Side-chain swaps in a minibinder against a viral tail protein

The target was a tail protein from a viral metagenome, possibly a single domain of it.

Target sequence: MMIKGLGLSETKDYISEYDKGVEKTTWKIGVLDSDIFDLVGGNVLNRLSAMTEVVRFGLKGFANFKDNSGNEITFHTTNRIIGAVTYKIVADSIMKVIPPEIKYELANEIIKLSQLSEQEIKN

Starting binder: QEMNIFEFWQKFWEIFKKLFKEFGGDPKKLADPDFIKKFFKAAKGKGLSDDFIDFFLDVIKDFLKN

Predicted complex (target, then binder):
Amino acid sequence: MMIKGLGLSETKDYISEYDKGVEKTTWKIGVLDSDIFDLVGGNVLNRLSAMTEVVRFGLKGFANFKDNSGNEITFHTTNRIIGAVTYKIVADSIMKVIPPEIKYELANEIIKLSQLSEQEIKN
Amino acid sequence: QEMNIFEFWQKFWEIFKKLFKEFGGDPKKLADPDFIKKFFKAAKGKGLSDDFIDFFLDVIKDFLKN
Repeated sequence: MMIKGLGLSETKDYISEYDKGVEKTTWKIGVLDSDIFDLVGGNVLNRLSAMTEVVRFGLKGFANFKDNSGNEITFHTTNRIIGAVTYKIVADSIMKVIPPEIKYELANEIIKLSQLSEQEIKN
Repeated sequence: QEMNIFEFWQKFWEIFKKLFKEFGGDPKKLADPDFIKKFFKAAKGKGLSDDFIDFFLDVIKDFLKN
């Protein structure tokens, strides 16, 4: 069986440095699987697109995220097929409303988690 | 110095984050010539490849979108 890396289903709660609200948004981030890590680390993608793809694959959920009207935004995914694999990725509608500073902050944290995980096999 | 895209991005973001905070965290300051000069100087000092300029421009566009 192909090794998927440590904690593909595991998440870590993260609160942004830029979040000054009373109710903090909790971002649920995970590690990139090895095929995605290699893909975004290669020279095929534009480097900025690679950071957006890091979030698209690595953000697993959130709580207390609101739109400009103060309404709760519900996390949801869409499917992306890469080769023979179908990935559940963050929907474009959600990606578009994440503030840029938070998106890039999350990308950095997901990369750090992915580099530190050592891709252990679980289960 | 060997630098993959993740090392490049982490160094890029470290510089950007520090300067963005120094300029009050105001997206409008990202087009300030002083911000741009300081960023370019720091990026060169950290050994980022010259394509950091394209990344910087794309990041600015993302912050100033709409």

All structures and binding effects described here were computed, not measured.

Step 1. F6Y and F63I were made in the starting binder. F6, in helix 1, had packed against target F37, V40, G41 and I111, and F63, in helix 4, against target P100, E101 and Y104. The swaps made for a better predicted binder, which became the template, the best design so far. Y6 kept its packing and added hydrogen bonds to the backbone of target F37 and G41, while I63 lost P100. The added bonds may have helped, but neither swap was tested alone.

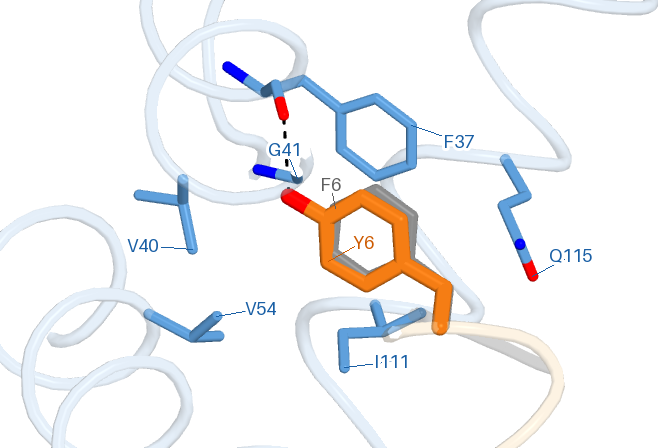
F6Y near target F37, V40, G41 and I111, with the old side chain gray, the new one orange and target residues blue. These views use one predicted model apiece and draw its polar contacts as dashes; the text counts only contacts that most of the models share.

Step 2. P27R and K65N followed. P27, in helix 2, had rested on target E101, and K65 had no steady target contact. Predicted affinity went up, and both swaps were kept. R27 formed a salt bridge with E101, binder K21 gained one with target E17, and N65 stayed off the target. Placing a positive charge beside an acidic side chain plausibly explained the gain.

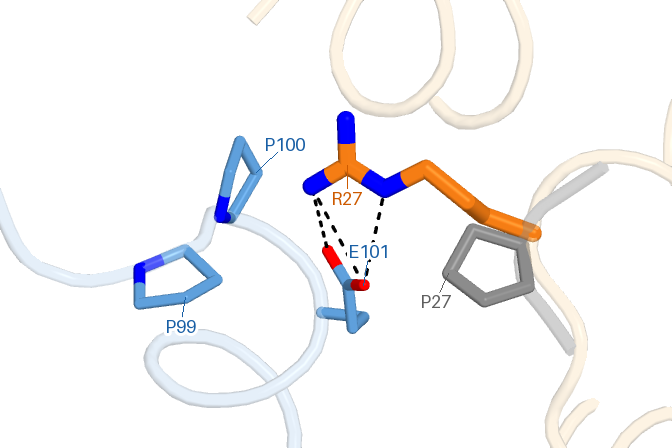
P27R beside target P100 and E101.

Step 3. W9F, F20R and G25E were combined. In helix 1, W9 had packed against target M51 and Y104, and F20 against target Y18 and E101; loop residue G25 had grazed Y18. Given these swaps, the variant was expected to surpass the template in binding, and replaced it. F9 added target N108 to its contacts, E25 settled against Y18, and R20 only brushed its neighbors. The smaller ring may have fitted better, although the credit could not be divided.

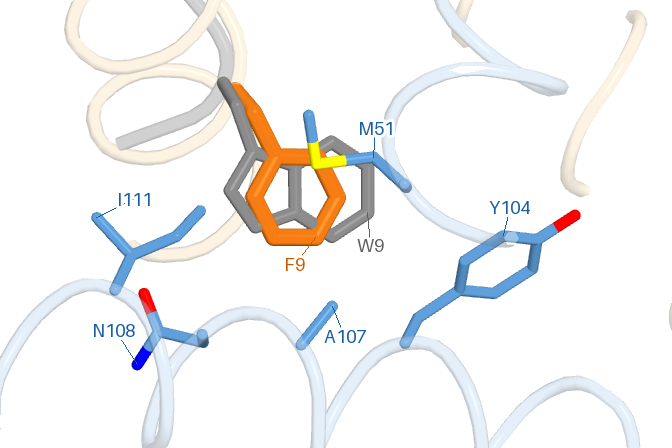
W9F among target M51, Y104 and N108.

Step 4. F9L and E25Q altered the residues lying against target M51, Y104 and N108 and against target Y18, respectively. They made for a worse predicted binder and were dropped. L9 retained only M51, whereas Q25 still met Y18. Leucine probably lacked the reach to span this site, though removing the charge at position 25 may also have mattered.

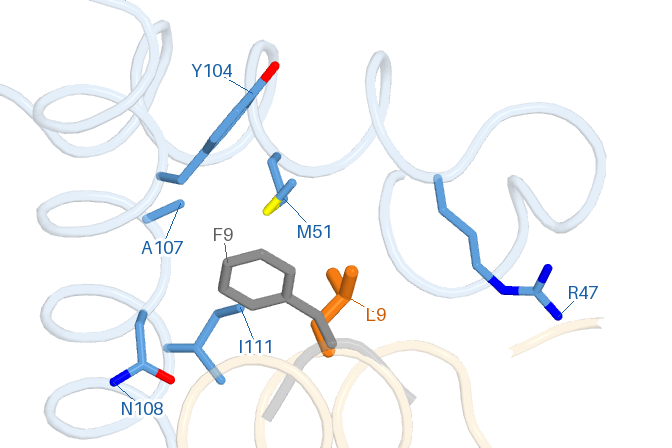
F9L near target M51, Y104 and N108.

Step 5. Y6F was paired with R20Y. Y6 had hydrogen-bonded to the backbone of target F37 and G41, and R20 had made glancing contact with target Y18 and E101. Predicted affinity stayed about the same, so the template stood. F6 kept the packing without the hydrogen bonds, and Y20 lay against Y18. Either the hydroxyl at position 6 contributed little, or the new packing offset its loss.

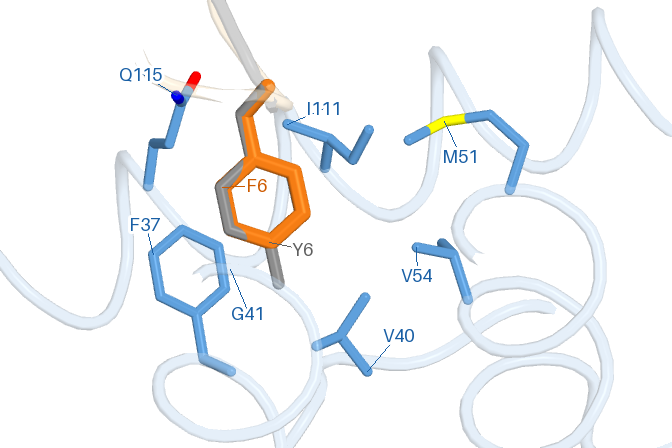
Y6F beside target F37, V40, G41 and I111.

Step 6. F9Y and R27K came next. F9 had touched target M51, Y104 and N108, and R27 had paired with target E101. The variant was expected to fall short of the template in binding and was discarded. Y9 added target A107 and I111 and a hydrogen bond to the Y104 backbone, but K27 touched E101 without a salt bridge. The lost bridge, or the cost of burying a hydroxyl, may have outweighed the extra contacts.

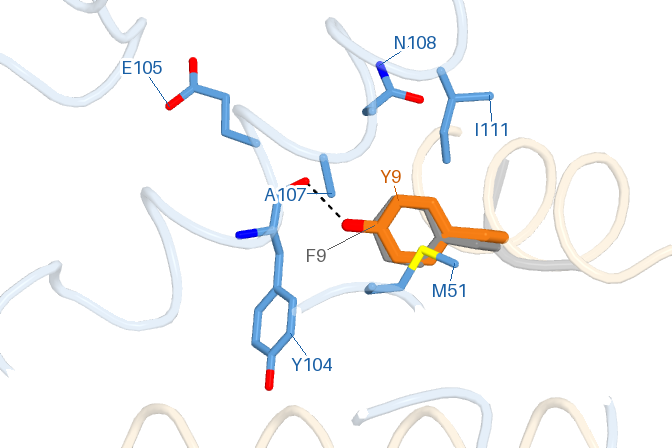
F9Y among target M51, Y104, A107, N108 and I111.

Step 7. E25S and V59K replaced a loop residue resting on target Y18 and a helix 4 residue resting on target Y104. Together they made for a far worse predicted binder, and neither was kept. S25 left Y18 and barely reached target K20, while K59 lay against target L48 and Y104. Binder F8 and D51 both lost target R47. A charge in this largely nonpolar spot may have displaced the neighboring interface.

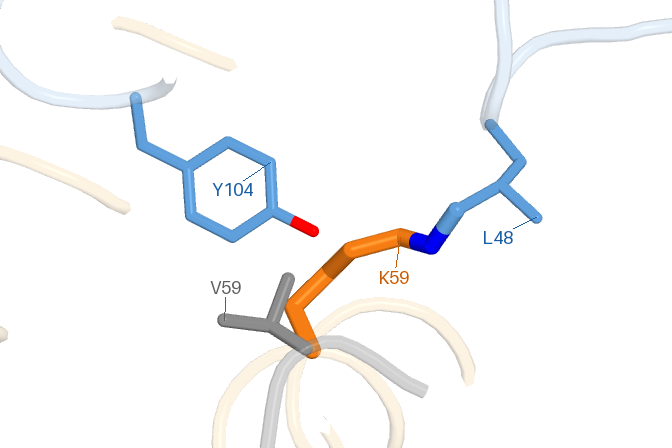
V59K between target L48 and Y104.

Step 8. I5L and Q10V were made in helix 1. I5 had contacted target G41, R47, A50 and M51, and Q10 had packed on target I111 and hydrogen-bonded to Q115. Predicted affinity was essentially unchanged, and the template was retained. L5 lost only A50, and V10 kept I111 without the hydrogen bond. Both positions appeared to tolerate these aliphatic side chains.

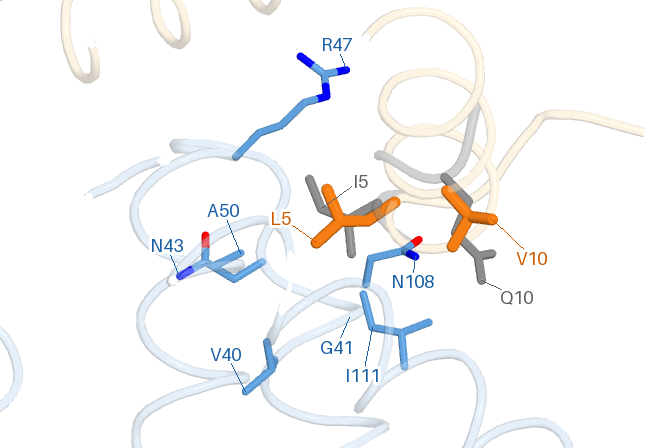
I5L and Q10V near target G41, R47, A50 and I111.

Step 9. K17V and D51Q replaced the binder's salt-bridge partners for target E17 and R47, respectively. The variant was expected to roughly equal the template in binding and was not adopted. V17 only grazed target E17 and Y18, while Q51 hydrogen-bonded to R47. Neither bridge seemed essential, perhaps because water competes for exposed charges and glutamine preserved a polar link.

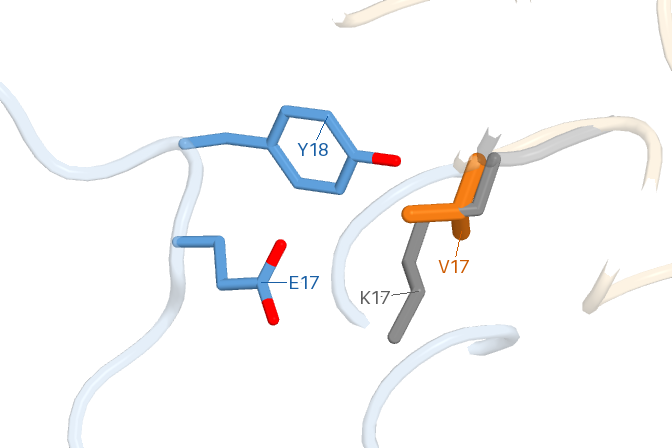
K17V near target E17 and Y18.

Step 10. Y6A, F9Q and F55G were introduced together. Y6 had occupied the site around target F37 and I111, F9 had spanned target M51, Y104 and N108, and F55 had covered target R47 and L48. The result was a far worse predicted binder, which was rejected. The variant could not be reliably placed on the target, so no new contacts could be assigned. Losing these rings probably stripped out much of the nonpolar interface, and glycine may have weakened helix 4.

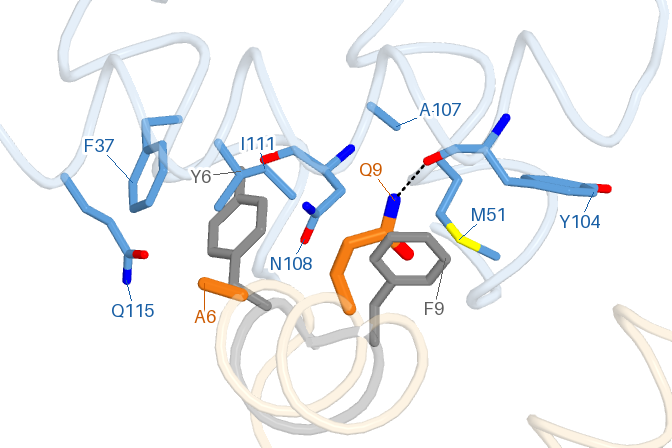
Y6A and F9Q with target F37, M51, Y104 and I111.

Step 11. F8L, K17I and D62L were combined. F8 had packed on target R47, K17 had paired with target E17, and D62 had touched target P100 and hydrogen-bonded to Y104. Predicted affinity fell sharply, and the template stayed. L8 had no steady target contact, I17 barely reached target Y18, and L62 met Y104 without a hydrogen bond. The salt bridges of binder K21 and D51 also disappeared. Since step 9 had tolerated losing K17, positions 8 and 62 were the likelier causes.

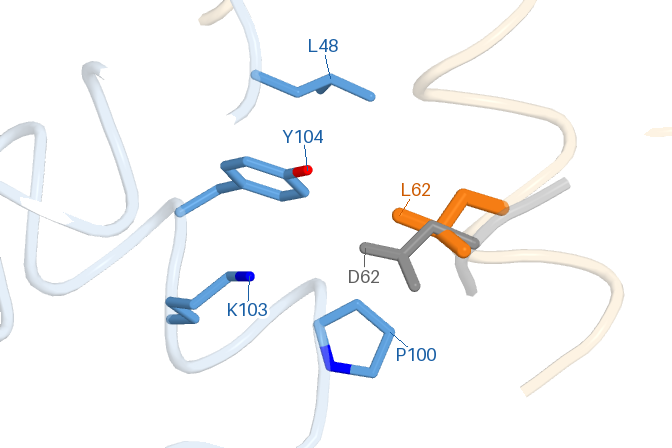
D62L near target P100, K103 and Y104.

Step 12. E7D in helix 1 and G45D in helix 3 changed residues with no steady target contact. The variant was expected to outdo the template in binding and took its place. D7 just brushed target Q115, and D45 remained off the target. Elsewhere, binder W13 gained contact with target Y18, and I63 with target Y104. The swapped residues' own contacts did not explain the gain, which may have been indirect.

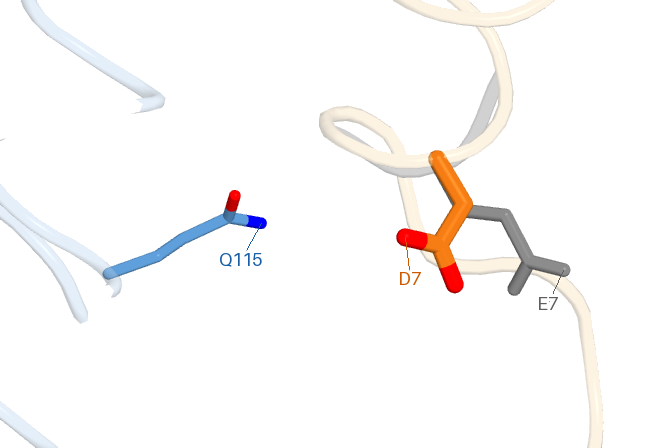
E7D beside target Q115.

Step 13. D62E and I63V were made in helix 4. D62 had contacted target P100 and Y104, and I63 target E101 and Y104. The pair made for a worse predicted binder and was set aside. E62 kept its contacts and added a salt bridge with target K103, while V63 lost Y104. The new bridge evidently did not suffice; the shorter side chain at 63 or the longer acid at 62 may have fitted less well.

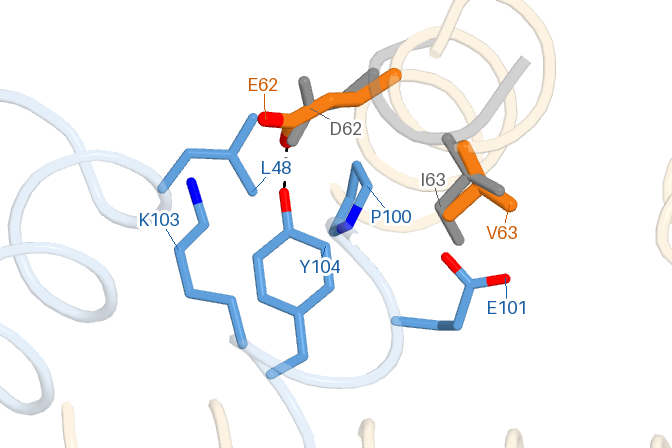
D62E and I63V near target P100, E101, K103 and Y104.

Step 14. E25D was paired with V59S. E25 had packed on target Y18 and by now also bridged to target K20, and V59 had rested on target Y104. Predicted affinity went down, and neither swap was carried forward. Both new residues kept those contacts, but the salt bridges of binder K21 and D51 were lost. As in step 7, a polar residue at 59 may have suited the Y104 ring poorly, although position 25 changed both times too.

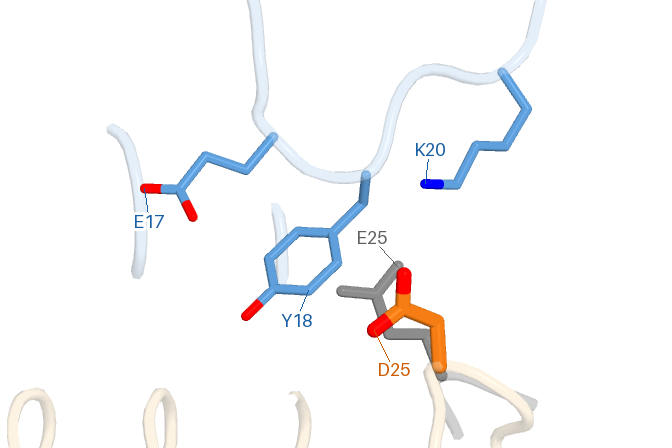
E25D near target Y18 and K20.

Step 15. F8L, K17M and D62E replaced residues that had engaged target R47, target E17, and target P100 and Y104, respectively. The variant was expected to bind less well than the template and was dropped. L8 again lost R47, M17 lay on target Y18, and E62 bridged to target K103 while keeping its hydrogen bond to Y104. The loss was smaller than in step 11, consistent with an acid suiting position 62 better than leucine, though the backgrounds differed.

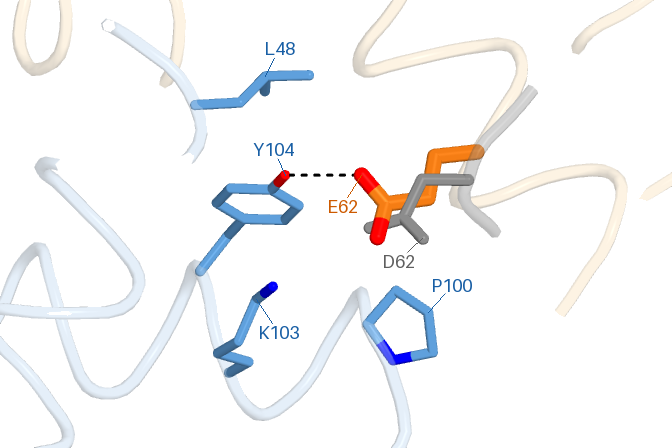
D62E beside target P100, K103 and Y104.

Step 16. Q10L and K11I were made in helix 1. Q10 had contacted target I111 and Q115, while K11 had no steady partner on the target. The swaps made for a better predicted binder, which became the template. L10 packed against target N108, I111 and K112, and I11 stayed off the target. Binder D7 took up hydrogen bonding to Q115, and binder R20 and D62 bridged to target E101 and K103. Leucine probably helped by covering more surface than valine had in step 8.

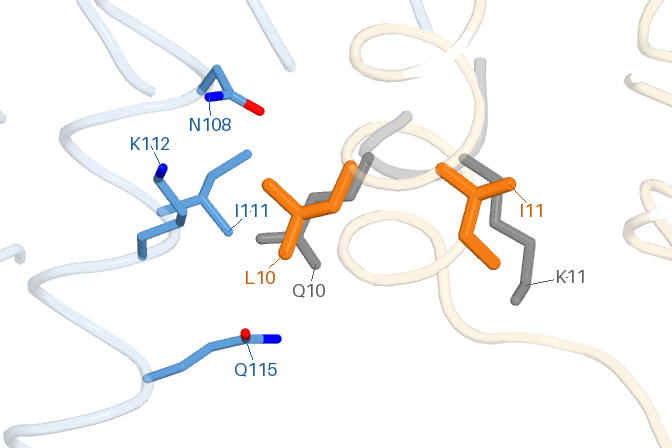
Q10L and K11I with target N108, I111, K112 and Q115.

Step 17. F8R, F52D and D58E were combined. F8 had packed on target R47, F52 had no steady target contact, and D58 had grazed target L48. Predicted affinity declined, and the template was kept. R8 brought a like charge close to R47, D52 bridged to R47, and E58 lost touch with the target. Binder I5 also lost target M51. Repulsion, or the loss of rings that supported the binder's fold, may have outweighed the new bridge.

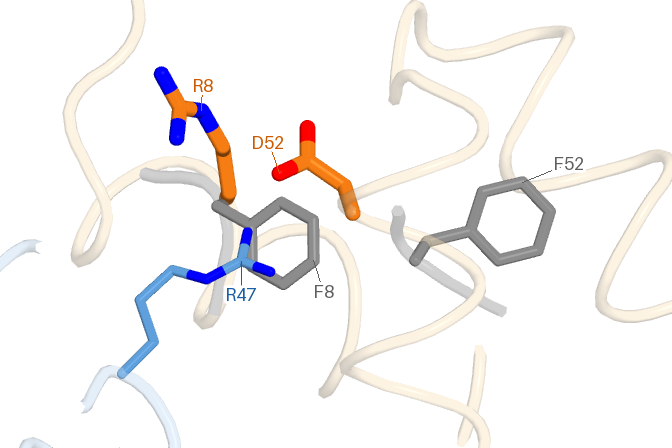
F8R and F52D around target R47.

Step 18. N4S was paired with D58E. Loop residue N4 had no steady target contact, and D58 had only skimmed target L48. The variant was expected to bind about as well as the template, which remained in place. S4 stayed off the target and E58 still skimmed L48. This suggested that both positions were peripheral, and that D58E had contributed little to the loss in step 17.

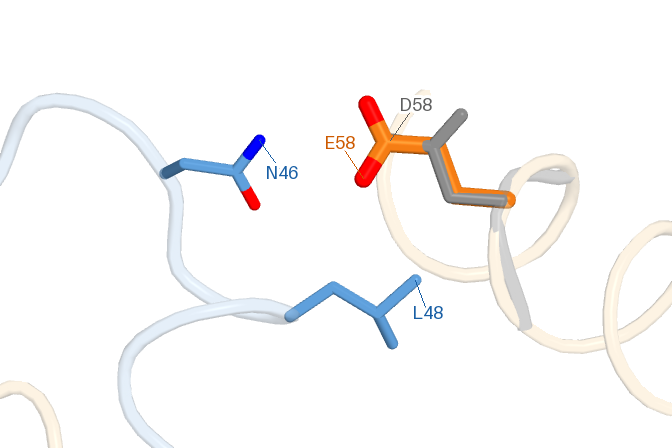
D58E near target N46 and L48.

The best design overall came from step 16 and carried F6Y, E7D, W9F, Q10L, K11I, F20R, G25E, P27R, G45D, F63I and K65N. It was predicted to bind far better than the starting binder, with a confidently modelled interface.

Final binder: QEMNIYDFFLIFWEIFKKLRKEFGEDRKKLADPDFIKKFFKAAKDKGLSDDFIDFFLDVIKDILNN

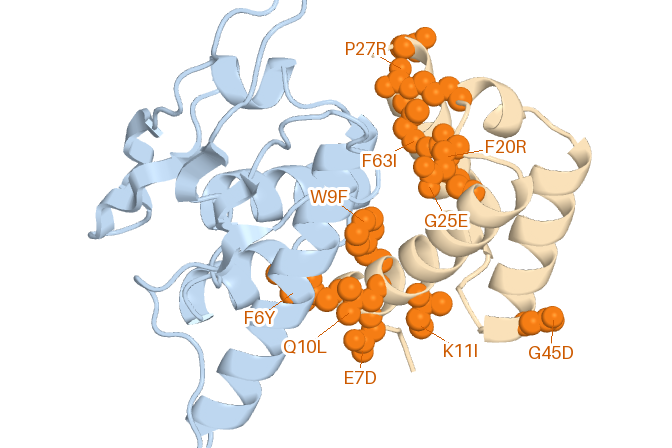
The final complex, with the target pale blue, the binder pale orange and side chains that differ from the start as orange spheres.

The predictions favored a largely nonpolar face on binder helix 1, although all preferences were inferred from grouped swaps. That face had isoleucine or leucine at 5 against target M51, tyrosine or phenylalanine at 6 against target F37, V40, G41 and I111, and leucine at 10 against target I111. Phenylalanine at 9 and tryptophan at 13 covered target Y104 and N108. Rings at 8 and 55 lay against target R47, while valine at 59 and isoleucine at 63 met target Y104 and E101, respectively.

Around this core, the predictions favored complementary charges: arginine at 27 and 20 for target E101, aspartate at 62 for target K103 and Y104, and glutamate at 25 near target Y18 and K20. The salt bridges from binder positions 17 and 51 appeared replaceable. They argued against removing the central rings, placing leucine at 8, 9 or 62, putting a polar residue at 59, or bringing a positive charge close to target R47. An added salt bridge or hydrogen bond did not reliably raise predicted affinity when other contacts were lost alongside it.